# Side-chain requirements of an antibody against a bacterial methyltransferase

A lone tryptophan, carried on a loop among largely acidic helices, distinguished the site examined on this class I SAM-dependent methyltransferase from Hyphomicrobiales. All structures and binding outcomes were computed, and none was measured.

Target sequence: MLDRRPGLQQEFGSFIVEREIEEAYRLRDADIPPGTRFRDVAGPHAAGTYDRLREVFARVDFSNVQKAVMVGCGWRPVTTLYMHDETQVPEVVGLDIVEDAVDCARILGRKFGCDRLRVELADAMTYDYSDAQVIYVASMVTPKADVVARIADTAPPEAQIVLWEPVSLARLWMQTAMHPLDPRLEVIDTGSVNWLTTEVFVRFRWAKR

Starting antibody Fv: VH: EVQLVESGGGLIQPGGSLRLSCAASGLTLDEYAIHWVRQAPGKGLEWVSVLIDRGITYYADSVKGRFTISRNNSKNTLYLQMNSLRAEDTAIYYCARLTFSEPPSWGQGTLVTVSS VL: DIQMTQSPSSVSASVGDRVTITCRASQGVLNNLAWYQQKPGKAPQLLIYAAKYLKSGVPPRFSGSGSGTDFTLTITSLQPEDFASYYCQQKFQSFGVTFGGGTKVEIK

Numbering ran sequentially along each chain. Binder residues are marked heavy or light, and each mutant was compared with the parent sequence, the best design at that point.

Initially, the light chain lay along the target helix bearing Glu18 and Tyr25, with light Asn32 against target Trp75. Heavy CDR-H3 met the target around Asp100 and Asp103, and CDR-H2 lay beside target Leu121.

## 1. Heavy 52 and 99, light 30

The combination of heavy Ile52Val, heavy Thr99His and light Leu30Phe was predicted to be about neutral for binding. Heavy Val52 kept its contact with target Leu121, and heavy His99, replacing a marginal threonine, hydrogen-bonded to target Glu99. Light Phe30 left target Glu18 for Gln10 and Gly13. As the pose shifted, heavy Arg54 gained a salt bridge and heavy Arg97 lost one. Gains and losses perhaps cancelled, and the parent sequence was retained.

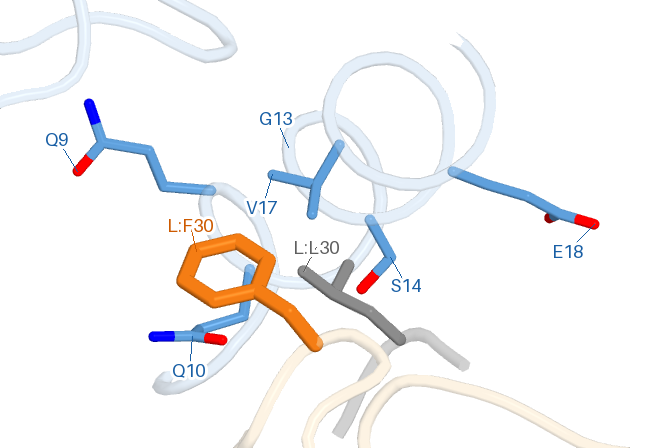
Light Leu30Phe beside target Gln10, Ser14, Val17 and Glu18, with the old side chain gray, the new orange and the target blue. Dashes in these pictures mark polar contacts in a single prediction; the text counts only contacts that most of the models share.

## 2. Heavy 98, light 31

With heavy Leu98Lys and light Asn31Ile applied, binding was presumably much reduced, and no reliable pose emerged. Heavy Leu98 had only grazed target Glu99 and Asp100, while light Asn31 had lain against target Glu18 and Ile21. Although lysine might seem suited to those acids, neither replacement could be judged alone. Both were discarded.

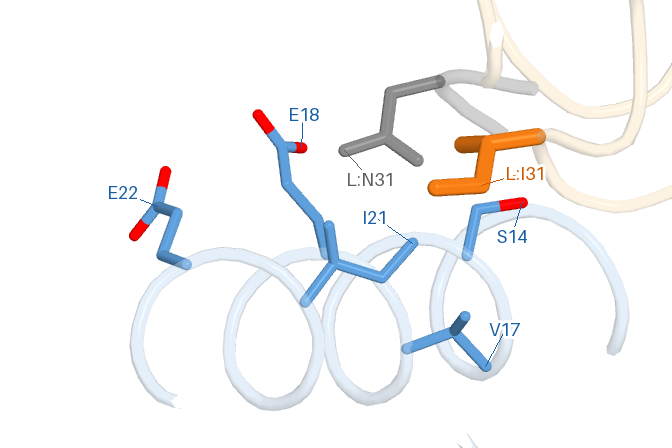
Light Asn31Ile beside target Glu18 and Ile21.

## 3. Heavy 56, light 91

After heavy Ile56Ser and light Lys91Asn, the binder likely bound far more tightly, and this mutant became the parent sequence. Both replacements reduced local contact: heavy Ser56 only brushed target Thr126, and light Asn91 gave up salt bridges to target Glu99 and Asp100. The pose shifted, however, and heavy Phe100 gained contacts with target Tyr25, Arg28 and Asp103. The smaller side chains may have let this ring settle between the helices.

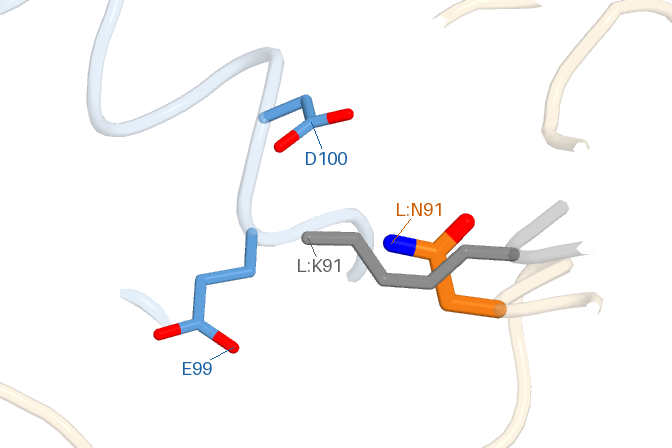
Light Lys91Asn beside target Glu99 and Asp100.

## 4. Heavy 54 and 99

Heavy Arg54Lys with Thr99Asn was predicted to be strongly unfavorable for binding, yielding no dependable complex. Heavy Arg54 had formed a salt bridge with target Glu120 and a hydrogen bond with Tyr127, while heavy Thr99 had hydrogen-bonded to target Asp100 and Asp103. Preserving charge and polarity evidently did not preserve the fit, and the pair was dropped.

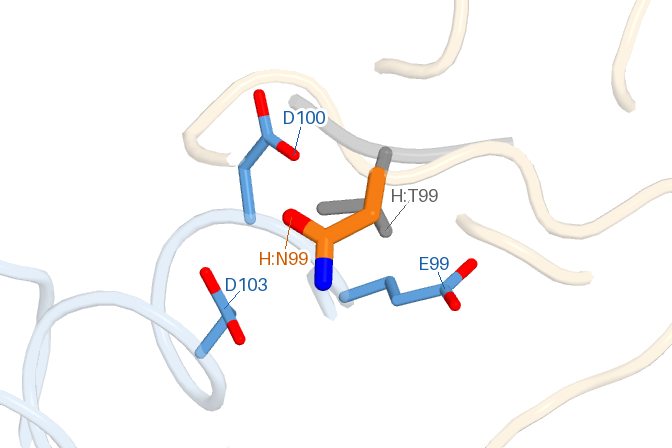
Heavy Thr99Asn beside target Glu99, Asp100 and Asp103.

## 5. Heavy 56 and 58

With heavy Ser56Asn and Tyr58Leu applied, binding was presumably reduced. Both CDR-H2 positions lost their faint contact with the target loop around Thr126. Despite gains elsewhere, heavy Phe100 also withdrew from target Tyr25, Arg28 and Asp103, which may have mattered more. The parent sequence stood.

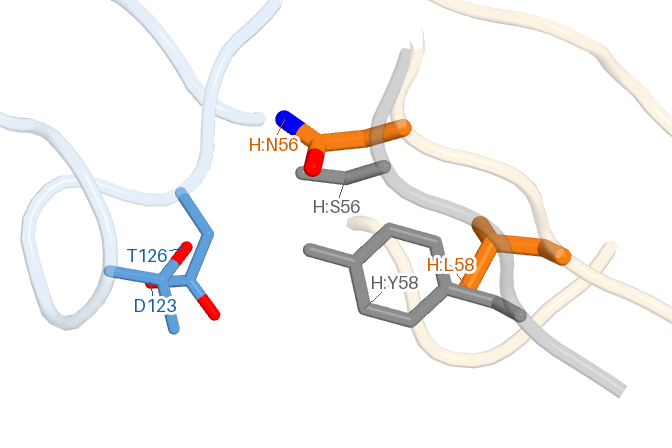
Heavy Tyr58Leu and Ser56Asn beside target Asp123 and Thr126.

## 6. Heavy 53 and 100, light 53

After heavy Asp53Gly, heavy Phe100Val and light Tyr53Arg, the binder likely bound far more loosely and could not be placed with confidence. Glycine removed the carboxylate paired with target Arg106, valine was probably too small to span target Tyr25 to Ile107, and light Tyr53 had rested on target Ile21 and Tyr25. The mutant was rejected without any single cause being isolated.

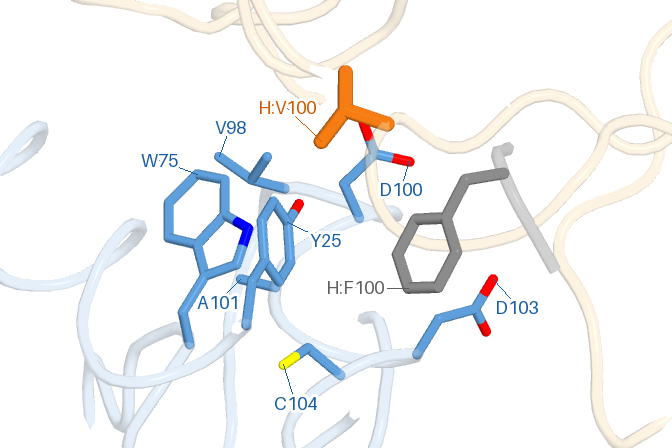
Heavy Phe100Val, laid onto the parent's pose, beside target Tyr25, Asp100, Asp103 and Cys104.

## 7. Heavy 53, light 53

Heavy Asp53His with light Tyr53Asp was computed to be strongly unfavorable, left the pose uncertain and was set aside. Histidine could not supply the negative charge that had faced target Arg106. The light-chain aspartate, meanwhile, replaced an aromatic contact with a carboxylate beside an already acidic helix.

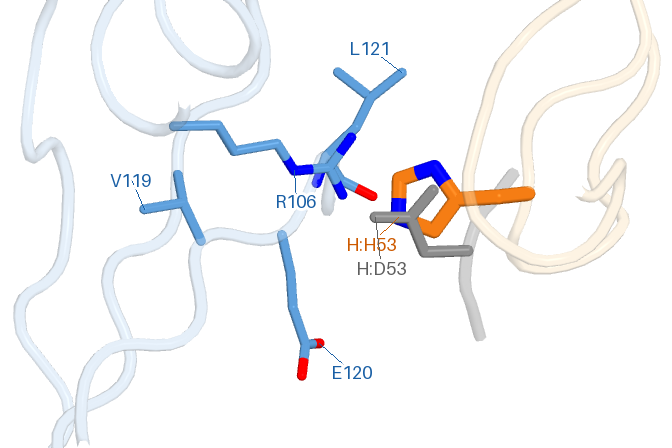
Heavy Asp53His beside target Arg106, Glu120 and Leu121.

## 8. Heavy 52, light 31 and 53

With heavy Ile52Tyr, light Asn31Gly and light Tyr53Phe applied, binding was presumably much weakened, and no credible pose was obtained. Light Phe53 kept the ring that had met target Tyr25, so crowding at target Leu121 by heavy Tyr52, or loss of the light Asn31 side chain beside target Glu18, seemed likelier causes. None was retained.

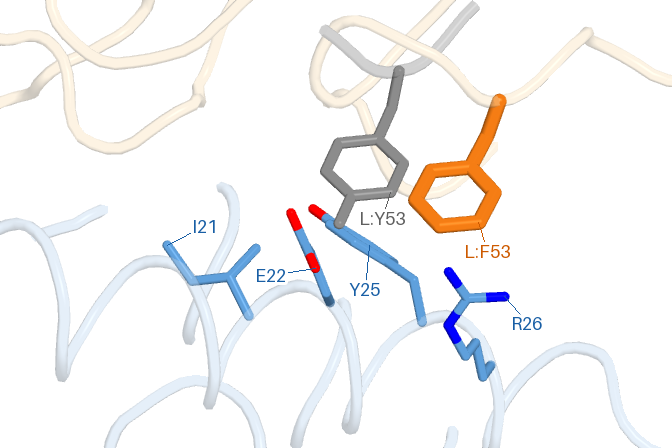
Light Tyr53Phe beside target Ile21, Glu22 and Tyr25.

## 9. Heavy 100 and 101

After heavy Phe100Met and Ser101Asn, the binder likely bound much more loosely. Heavy Met100 made a backbone hydrogen bond to target Asp100 but lost the ring's broad contact across both helices. Heavy Asn101 traded the serine's hydrogen bond to target Asp103 for bonds to Arg28 and the Asp100 backbone. These apparently could not replace aromatic packing, and the parent sequence was kept.

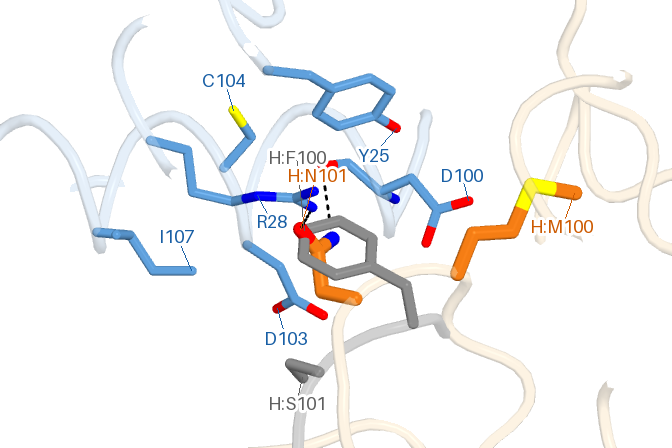
Heavy Phe100Met and Ser101Asn among target Tyr25, Arg28, Asp100 and Asp103.

## 10. Heavy 52 and 97

Heavy Ile52Thr with Arg97Gly was predicted to be highly unfavorable, gave no trustworthy pose and was abandoned. Threonine brought a hydroxyl to the nonpolar contact with target Leu121. Heavy Arg97 had scarcely reached target Asp103, but glycine may have loosened the base of CDR-H3.

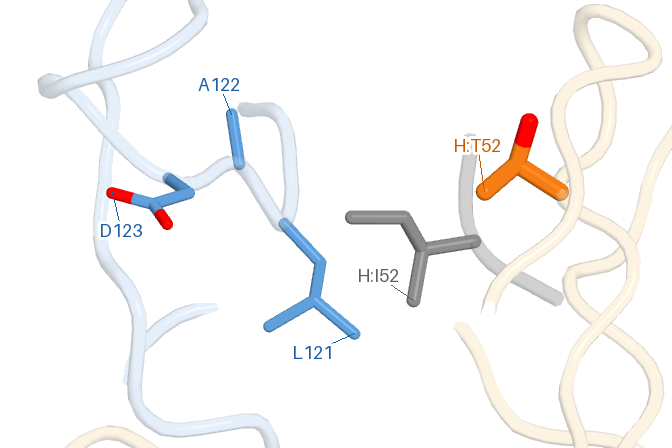
Heavy Ile52Thr, laid onto the parent's pose, beside target Leu121, Ala122 and Asp123.

## 11. Heavy 52 and 53

With heavy Ile52Leu and Asp53His applied, binding was presumably greatly reduced, and the unresolved complex was discarded. Leucine preserved the nonpolar character facing target Leu121, whereas histidine again removed the partner of target Arg106. Every mutant lacking heavy Asp53 fared poorly, implicating that salt bridge, although each carried other replacements.

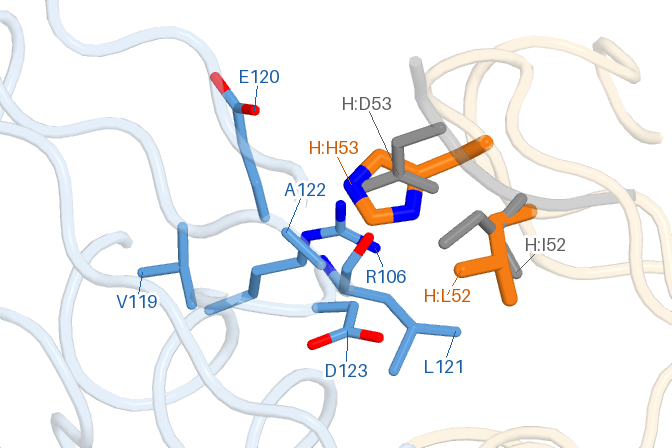
Heavy Asp53His and Ile52Leu, laid onto the parent's pose, beside target Arg106 and Leu121.

## 12. Heavy 54, light 31

After heavy Arg54Glu and light Asn31Asp, the binder likely bound far more loosely. Heavy Glu54 made no stable target contact, forfeiting the salt bridge to Glu120, and light Asp31 placed a negative charge near target Glu18. Light Phe95 also lost target Ala122 and Asp123. Repulsion between acids plausibly contributed, and neither replacement was kept.

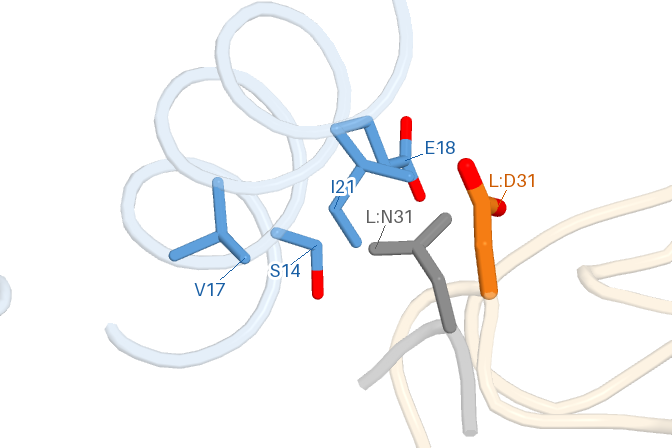
Light Asn31Asp beside target Glu18 and Ile21.

## 13. Heavy 56 and 101

Heavy Ser56Gly with Ser101Asp was predicted to be strongly unfavorable, and no convincing pose was found. Heavy Ser56 had contributed little contact, but heavy Ser101 had hydrogen-bonded to target Asp103, which a carboxylate would probably repel. The parent sequence was unchanged.

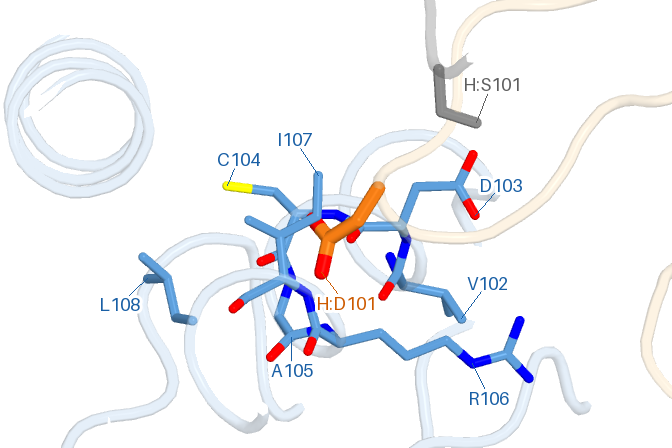
Heavy Ser101Asp, laid onto the parent's pose, beside target Asp103, Cys104 and Arg106.

## 14. Heavy 52, light 53 and 93

With heavy Ile52Pro, light Tyr53Arg and light Gln93Asn applied, binding was presumably enhanced, and all were carried forward. Heavy Pro52 largely relinquished target Leu121, while light Asn93 stayed against target Ile97. Light Arg53 kept contact with target Tyr25 and gained a salt bridge to Asp29, despite the nearby positive charge of Arg28. That bridge may have helped, but the same arginine appeared in the much poorer mutant 6, so it did not suffice alone.

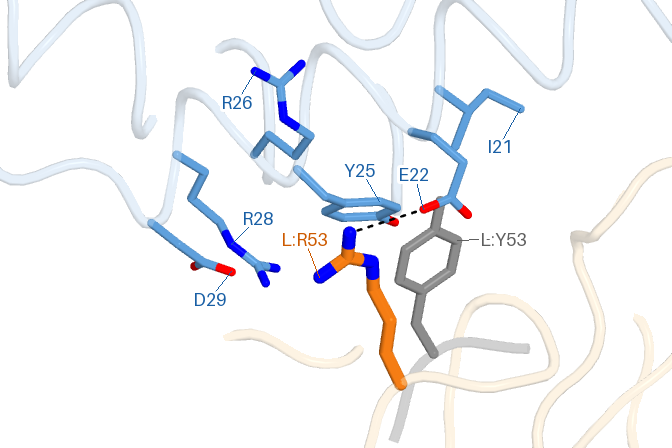
Light Tyr53Arg beside target Tyr25, Arg28 and Asp29.

## What the predictions favored

Mutant 14 was the best design, with a confidently modelled interface and far stronger predicted binding than the start. It carried heavy Ile52Pro and Ile56Ser with light Tyr53Arg, Lys91Asn and Gln93Asn.

Final sequence: VH: EVQLVESGGGLIQPGGSLRLSCAASGLTLDEYAIHWVRQAPGKGLEWVSVLPDRGSTYYADSVKGRFTISRNNSKNTLYLQMNSLRAEDTAIYYCARLTFSEPPSWGQGTLVTVSS VL: DIQMTQSPSSVSASVGDRVTITCRASQGVLNNLAWYQQKPGKAPQLLIYAAKRLKSGVPPRFSGSGSGTDFTLTITSLQPEDFASYYCQQNFNSFGVTFGGGTKVEIK

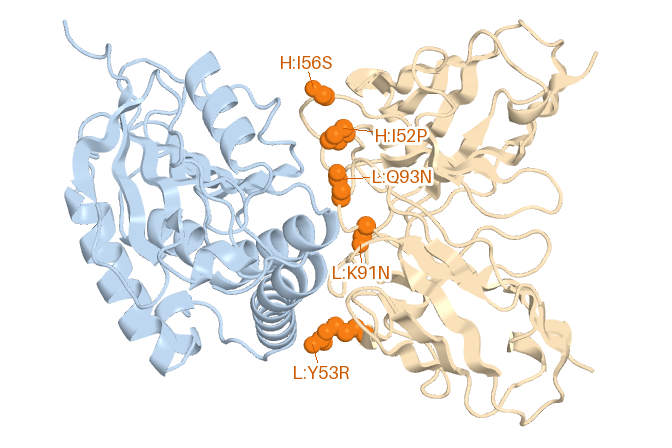
The final complex, with the target pale blue, the binder pale orange and side chains differing from the start as orange spheres.

Because replacements were always combined, these preferences remained inferences. The predictions favored an aromatic ring at heavy 100, between target Tyr25 and Ile107, flanked by small hydroxyl side chains at heavy 99 and 101 bonding to target Asp103. They also favored aspartate at heavy 53 opposite target Arg106, arginine at heavy 54 beside target Glu120, and neutral asparagine at light 31. Light Tyr49 against target Tyr25 and light Phe95 against target Ile97 supplied further aromatic contact.

Small residues at heavy 56 and light 91 were favored as a pair, even at the cost of salt bridges, and light 53 accommodated tyrosine or arginine. Heavy 52 followed no simple rule, with valine and proline appearing in tolerated or improved mutants. The predictions argued against placing acids beside target Glu18 or Asp103, removing the charge opposite target Arg106, or giving up the heavy Phe100 ring.